Client: The target is a DUF4178 domain-containing protein from Actinomycetes, possibly a single domain of it.

Target sequence: MTRYECPLHGAGVDPARLIGRRVRQVVAAWYRYDGQYTAEPIDLWLIDDLDEVFHLTTGSDWCLMVDDHAPHSGYDMDVYGIVEVAPWTRGSPFVPHAGEPVTAVHERFDADTGRIGLEIVFPTGSVTYGGWRGDLHLVDRSPK

Starting minibinder: SLENAVRTITKYLGKFIPAEEHIALAKKILEQLKNDPEKAKKYPNLIKEVEIAIARKEKEAAQ

Folding the sequences together gives this model.
């Protein structure tokens, strides 16, 4: 099977590597502007039980990117807002699946965009991320 | 860093401000990157990312 490779951003990391792994920590980046946060994180870092990092975000071309870049610090853009980066412990869609191995990973692709969906399957349900107008977006949680 | 700020502004600020203001700002940022020889040489991929972001947002606004 041919691994997706984004011409602008490269191939990144194959998310199928998560299969058999447990997600031990989720780190999220949140964008705040004029006192308001984005409704969803702009970046996610899934850290597995082997301490390997799966970084999820969207590209400017609206593709869903997966790479191995570590979480960065938050940063202040003055009049254009702040990005805050921290562990996401409360409200994370991965909390119900703590301690569970990933049993499958499914990717969806669009001819014009590339990867547009990533479903991470656990014994008790799945977590699916895609894009919505260029934003990283949780597509309805599906507990088993 | 400059890259992180530019990416965040050009990708996400439009959630909070009108589309035309966002596009105008992204175009201003693009001009600043392209017209500074040092930045244009250092950040060719960032320039492409901003160009793509502008094109996507203009297409969305036309619909």
């Amino acid at each position: 099977m041919t691994r997706y490779e984004c011409p602008l951003h490269g191939a990144g990391v194959d998310p199928a590597r998560l299969i058999g792994r447990r997600v031990r920590q989720v780190v999220a980046a949140w964008y705040r502007y004029d006192g308001q946060y984005t409704a969803e994180p702009i970046d996610l870092w899934l850290i597995d039980d082997l301490d390997e990092v799966f970084h999820l975000t969207t590209g400017s071309d609206w593709c869903l990117m997966v790479d191995d870049h570590a979480p960065h610090s938050g940063y202040d853009m003055d009049v254009y807002g702040i990005v805050e980066v921290a562990p996401w412990t409360r409200g994370s869609p991965f909390v119900p699946h703590a301690g569970e191995p990933v049993t499958a990973v499914h990717e969806r692709f669009d001819a014009d965009t590339g990867r547009i969906g990533l479903e991470i399957v656990f014994p008790t349900g799945s977590v699916t991320y895609g894009g919505w107008r260029g934003d990283l977006h949780l597509v309805d949680r599906s507990p088993k | 860093s400059l890259e992180n700020a530019v990416r965040t502004i050009t990708k996400y600020l439009g959630k909070f401000i009108p589309a035309e203001e966002h596009i105008a700002l992204a175009k201003k940022i693009l001009e600043q990157l392209k017209n500074d020889p040092e930045k244009a040489k250092k950040y060719p991929n960032l320039i492409k990312e901003v160009e793509i972001a502008i094109a996507r947002k203009e297409k969305e606004a036309a619909q």

Consultant: Every structure and binding outcome here is a prediction from modelled target–binder complexes, with nothing measured.

Client: The first candidate is L13Q+I52N. Binder L13, in helix 1, rests against target Y33 and Y80, and I52, in helix 4, meets target S60 and D61. What happens?

Consultant: The pair is predicted to impair binding severely, so the start remains the running best. No reliable bound arrangement emerges. Making two hydrophobic contact residues polar probably costs packing, but their effects cannot be separated.

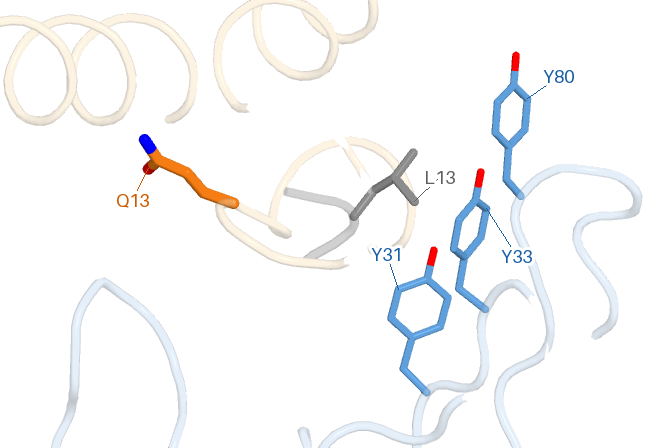
L13Q overlaid on the earlier pose, with the old side chain gray, the new one orange and target Y31, Y33 and Y80 blue. Throughout, dashed lines are the polar contacts of just the one model drawn; the text follows the consensus of the predictions, so the two can differ.

Client: What about F16Y? This helix 1 phenylalanine lies among target Y31, Y33, Q36 and T38.

Consultant: It is a poorer predicted binder and is dropped. The tyrosine keeps the first three contacts but loses T38, and binder Y12 loses its hydrogen bond to target T58. The added hydroxyl may disturb how the ring sits.

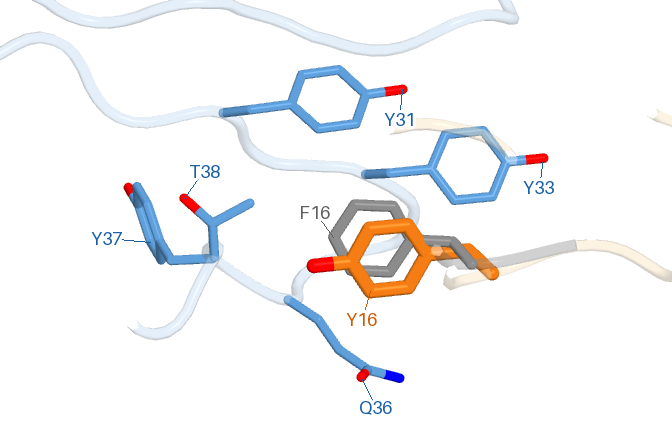
F16Y beside target Y31, Y33, Q36, Y37 and T38.

Client: And L13F+E60R? L13 touches target Y33 and Y80, while E60, in helix 4, forms a salt bridge with target R133.

Consultant: Predicted binding is about unchanged, so the running best stays. F13 keeps both tyrosine contacts. R60 lies against target W62 and R133, bringing like charges together. New packing might offset the lost salt bridge, or neither substitution may matter much.

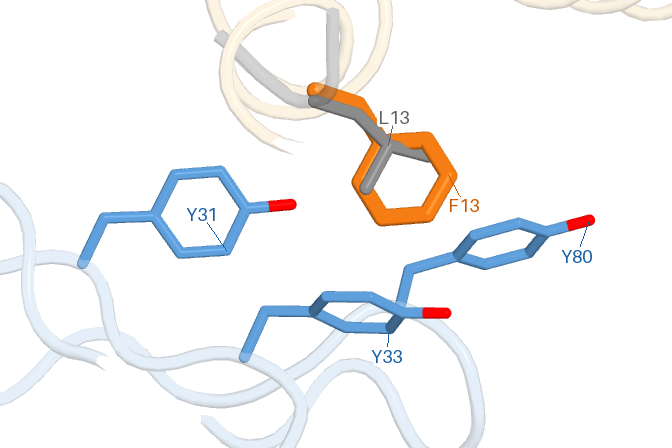
L13F with target Y31, Y33 and Y80.

Client: How does K15N fare? The lysine, in helix 1, touches target T38 and forms a salt bridge with target D135.

Consultant: It is predicted to stabilize the complex and becomes the running best. N15 hydrogen-bonds to D135, and binder E60 gains contact with target W62. A short polar side chain may engage the aspartate with less loss of freedom than a flexible lysine.

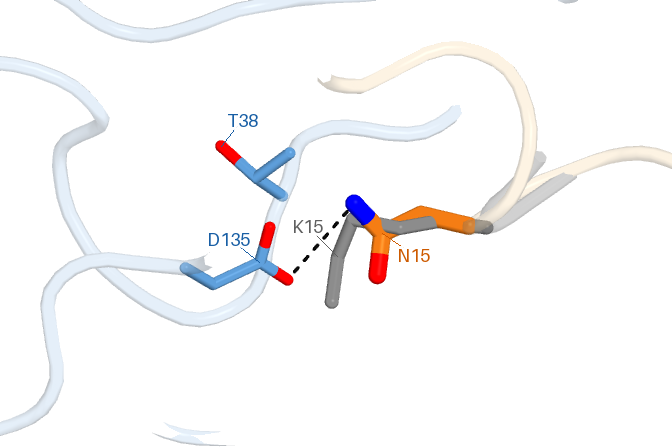
K15N near target T38 and D135.

Client: Then N15V, replacing the asparagine that bonds to target D135?

Consultant: Valine is predicted to impair binding, so N15 stays. It only grazes D135, and its inability to form a side-chain hydrogen bond is the likely cost.

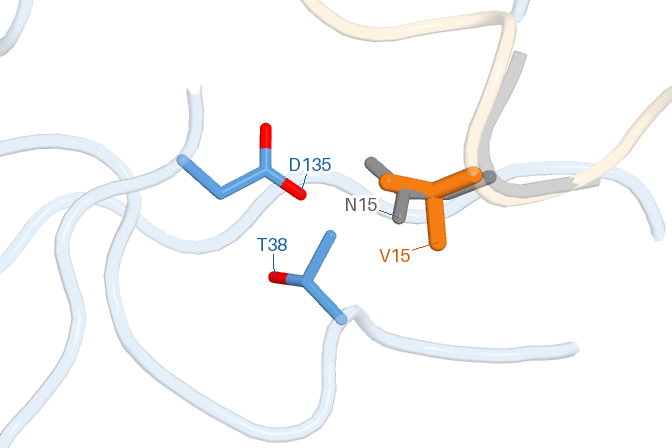
N15V near target T38 and D135.

Client: What does F16Y do with N15 in place? Here F16 contacts target Y31, Y33, Q36, Y37 and T38.

Consultant: Again the result is a poorer predicted binder, and F16 is kept. Y16 retains Y31 and Y33 and hydrogen-bonds to the T38 backbone, but that bond apparently does not repay the packing lost along the target loop.

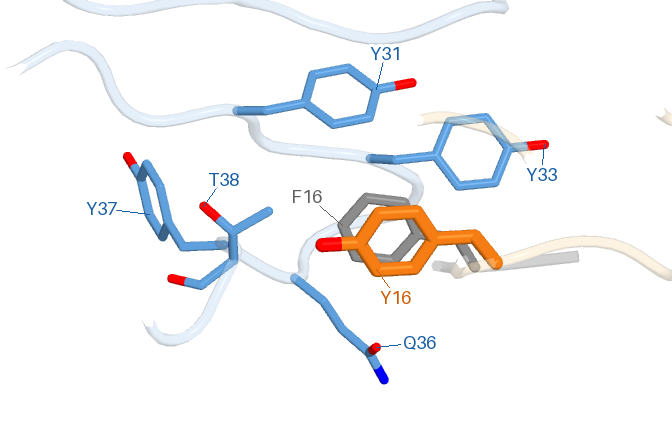
F16Y among target Y31, Y33, Q36, Y37 and T38.

Client: Next is Y12K+L13F, both in helix 1. Y12 touches target Y31, I42 and D135 and hydrogen-bonds to target T57 and T58. L13 meets target Y33 and Y80.

Consultant: Together they are predicted to destabilize the complex greatly, and neither is kept. K12 reaches target Y31, T38, I42 and D135 without those hydrogen bonds, while F13 keeps the leucine's partners. The missing bonds are a plausible cause, though Y12K is not tested alone.

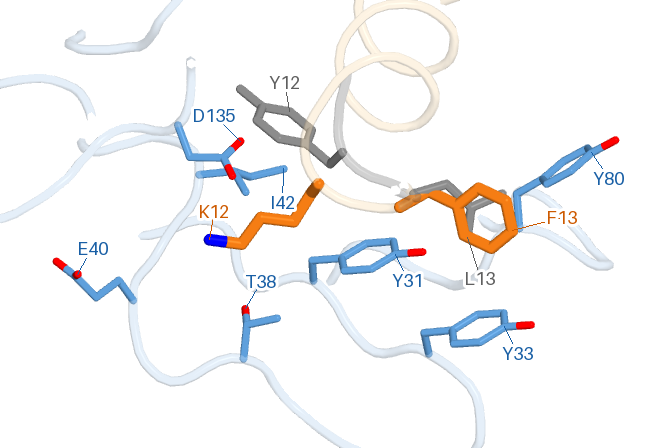
Y12K+L13F with target Y31, Y33, T38, E40, I42, Y80 and D135.

Client: And N4Y+Y12N? N4, early in helix 1, leans on target Y75, and Y12 still bonds to target T57 and T58.

Consultant: This is a better predicted binder, so both substitutions join K15N in the running best. Y4 lies against target H72 and Y75. N12 keeps contact with target Y31 and I42 and hydrogen-bonds to target D135 and the G134 backbone. Binder K11 also gains a hydrogen bond to target T58. Broader aromatic packing, the new polar network or both could be responsible.

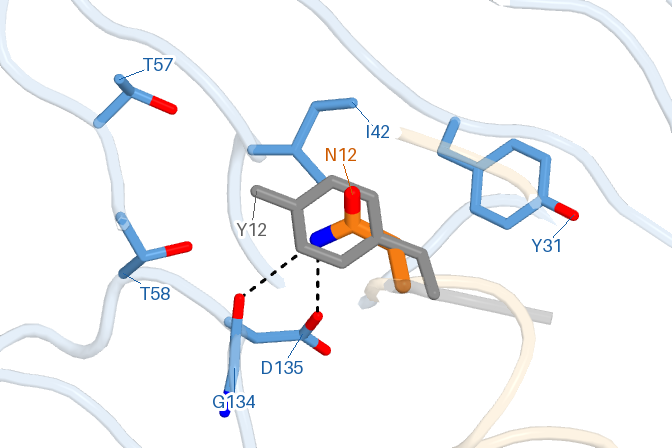
Y12N with target Y31, I42, T57, T58, G134 and D135.

Client: What of N15P? N15 now hydrogen-bonds to target D135 and the backbone of target R133.

Consultant: Proline is predicted to impair binding sharply and is discarded. It makes no consistent target contact, and the binder shifts, with I9 leaving target M77 and Y80. Besides removing both bonds, proline probably distorts the helix.

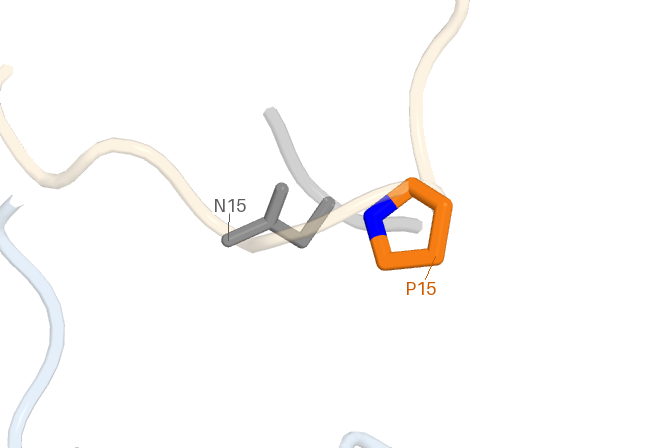
N15P, with the old binder overlaid on the new pose.

Client: How about T8I? This helix 1 threonine sits against target Y31 and M77 and hydrogen-bonds to target Y75.

Consultant: It gives a far poorer predicted binder, so T8 stays. I8 keeps Y31 and M77 and reaches target V83, but the hydrogen bond disappears and the pose moves. The site seems to suit a small side chain with a hydroxyl more than extra hydrophobic bulk.

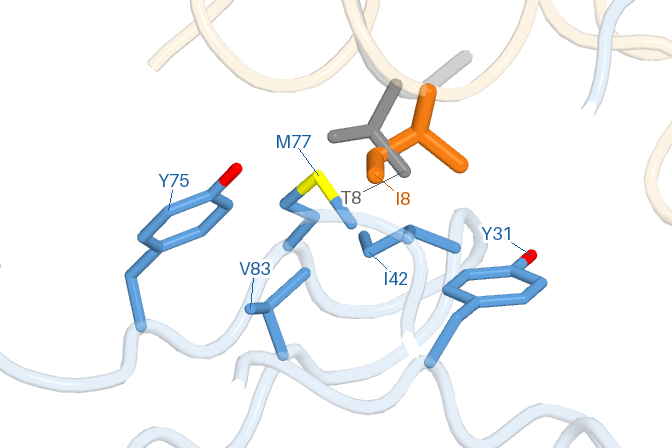
T8I amid target Y31, I42, Y75, M77 and V83.

Client: And T8L+I17V? T8 has those same partners, and I17, in the loop after helix 1, touches target Y33.

Consultant: The pair is predicted to destabilize the complex strongly and is set aside. Binder L8 contacts target Y31, M77 and V83, and V17 meets target Y31 and Y33. The lost Y75 bond and displaced pose resemble T8I, which suggests position 8, although I17V may contribute.

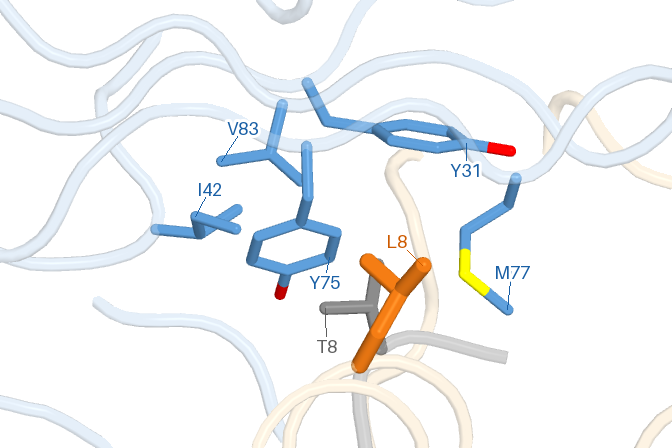
T8L amid target Y31, I42, Y75, M77 and V83.

Client: What happens with I9F+K59M? I9, in helix 1, rests on target M77 and Y80. K59, in helix 4, forms a salt bridge with target D112.

Consultant: This candidate is a much poorer predicted binder, and the running best holds. F9 keeps the same partners, M59 has no lasting contact, and binder N12 loses target Y31. Crowding by the ring or loss of the charge pair could explain it.

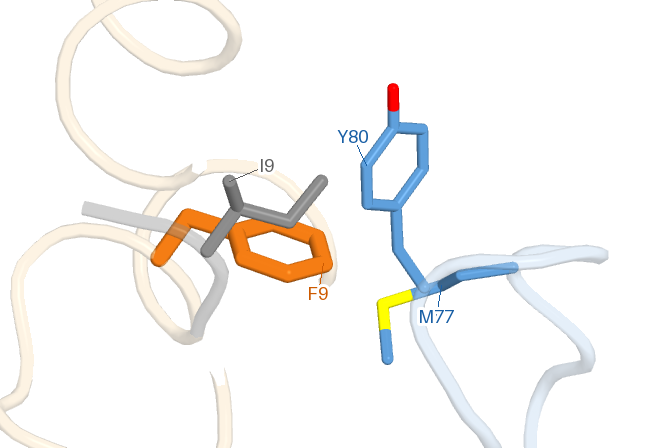
I9F against target M77 and Y80.

Client: Consider F16L+A53F. F16 now contacts target Y31, Y33 and T38, while A53, in helix 4, just brushes target S60.

Consultant: These are predicted to impair binding greatly, so neither carries forward. L16 touches target Y31, Q36, Y37 and T38 but loses Y33, and F53 still only skims S60. Losing aromatic packing at 16 may hurt, as may bulk at 53.

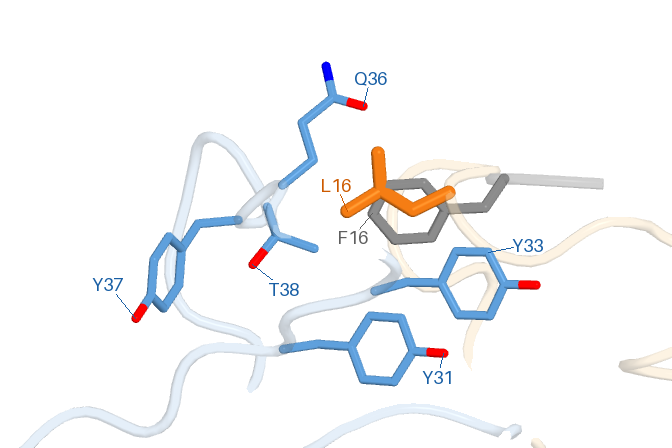
F16L beside target Y31, Y33, Q36, Y37 and T38.

Client: What about A5P? The alanine, in helix 1, touches target M77.

Consultant: Predicted binding stays about level, and the running best keeps A5. P5 contacts target Y75 as well as M77. Proline is often tolerated near the start of a helix, which may explain the contrast with position 15.

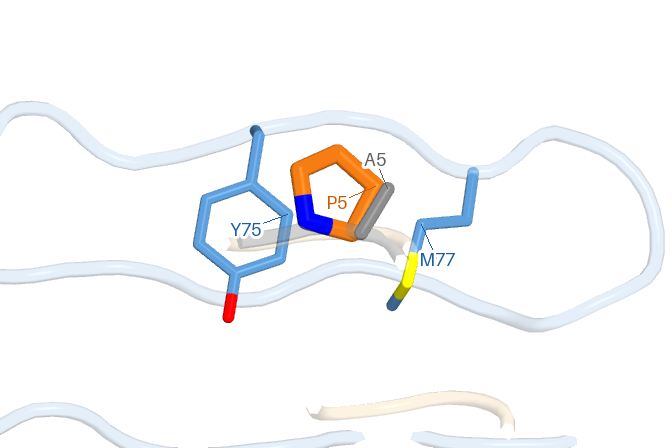
A5P next to target Y75 and M77.

Client: And A53L alone, at the alanine that brushes target S60?

Consultant: It is predicted to destabilize the complex severely and is rejected. L53 hardly meets S60 either, so its own contacts do not explain the result. Elsewhere, binder I9 loses target M77 and Y80, so the larger side chain might alter how the binder's helices sit.

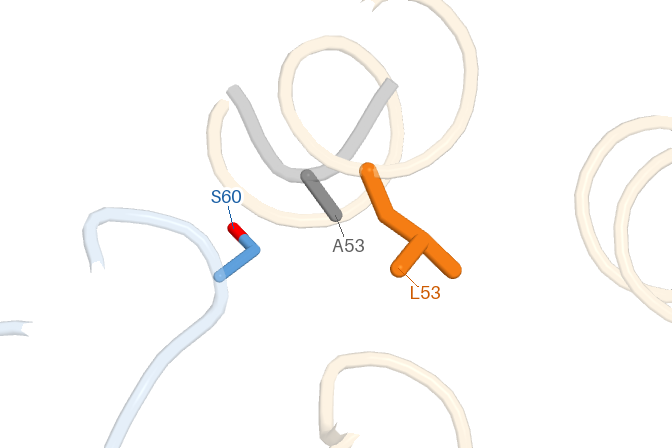
A53L near target S60.

Client: How does A5L+K59S do? A5 contacts target M77, and K59 pairs with target D112.

Consultant: A far poorer predicted binder results, leaving the running best in place. L5 still touches M77, but S59 makes no stable contact, and binder T8 and I9 lose packing. Both candidates that remove K59 fare badly, hinting that its salt bridge matters, but each also enlarges a residue facing M77.

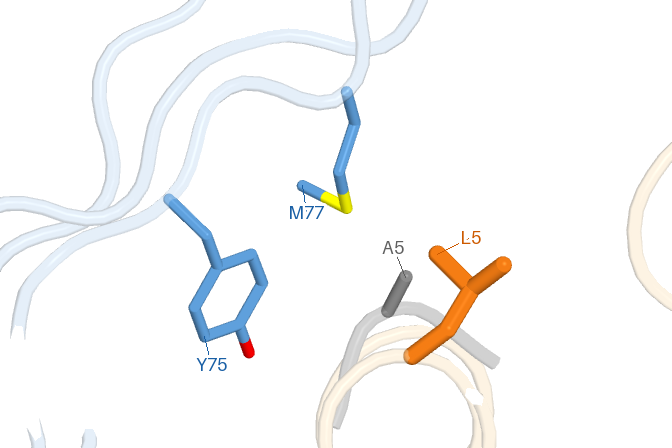
A5L next to target Y75 and M77.

Client: And T8V+N15D? T8 touches target Y31 and M77 and bonds to target Y75. N15 bonds to target D135 and the R133 backbone.

Consultant: The combination is predicted to impair binding heavily and is not adopted. V8 keeps its packing without the hydrogen bond, D15 forms a salt bridge with R133, and the binder shifts. Valine is about threonine's size, so the missing hydroxyl may matter, but D15 could also be repelled by D135.

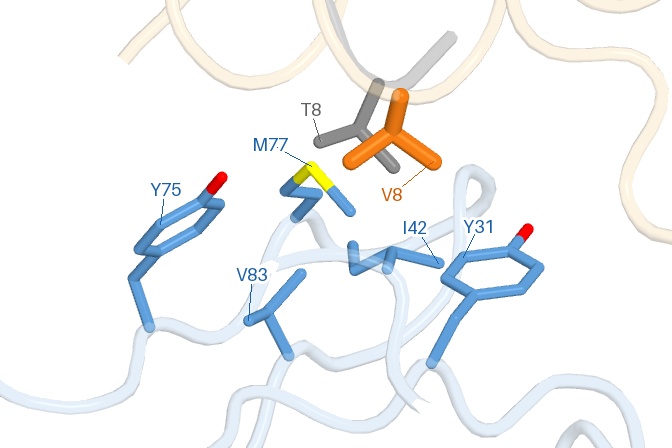
T8V amid target Y31, I42, Y75, M77 and V83.

Client: Which design is best overall?

Consultant: The one carrying N4Y+Y12N+K15N, a far better predicted binder than the start, with a confidently modelled interface.

Its sequence: SLEYAVRTITKNLGNFIPAEEHIALAKKILEQLKNDPEKAKKYPNLIKEVEIAIARKEKEAAQ

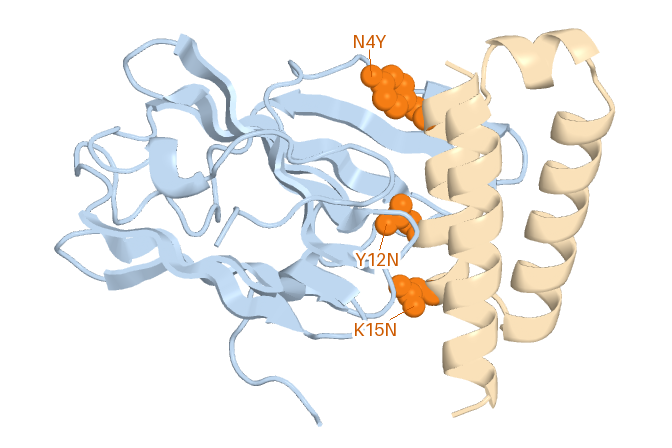
The final complex, with the target pale blue, the binder pale orange and side chains that differ from the start as orange spheres.

Client: So what does this target want from a binder?

Consultant: The predictions favor a helix 1 that combines hydrophobic packing with short hydrogen-bonding side chains. Binder I9, L13 and F16 cover the target's Y31, Y33, M77 and Y80, with phenylalanine preferred over tyrosine at 16. T8 supplies a hydroxyl to target Y75, and N15 bonds to target R133 and D135. Y4, against target H72 and Y75, and N12, bonded to target G134 and D135, are supported only as a pair.

Helix 4 adds a second surface, where I52 and R56 lie along target S60 to W62, and K59 and E60 pair with target D112 and R133, though none is tested alone.

The predictions argue against hydrophobic replacements for T8, valine or proline at 15, and bulk at 53, even though that position scarcely reaches the target. Paired substitutions also suggest caution about making 13 and 52 polar, placing lysine at 12, putting large side chains at 5 or 9, and removing the charge at 59.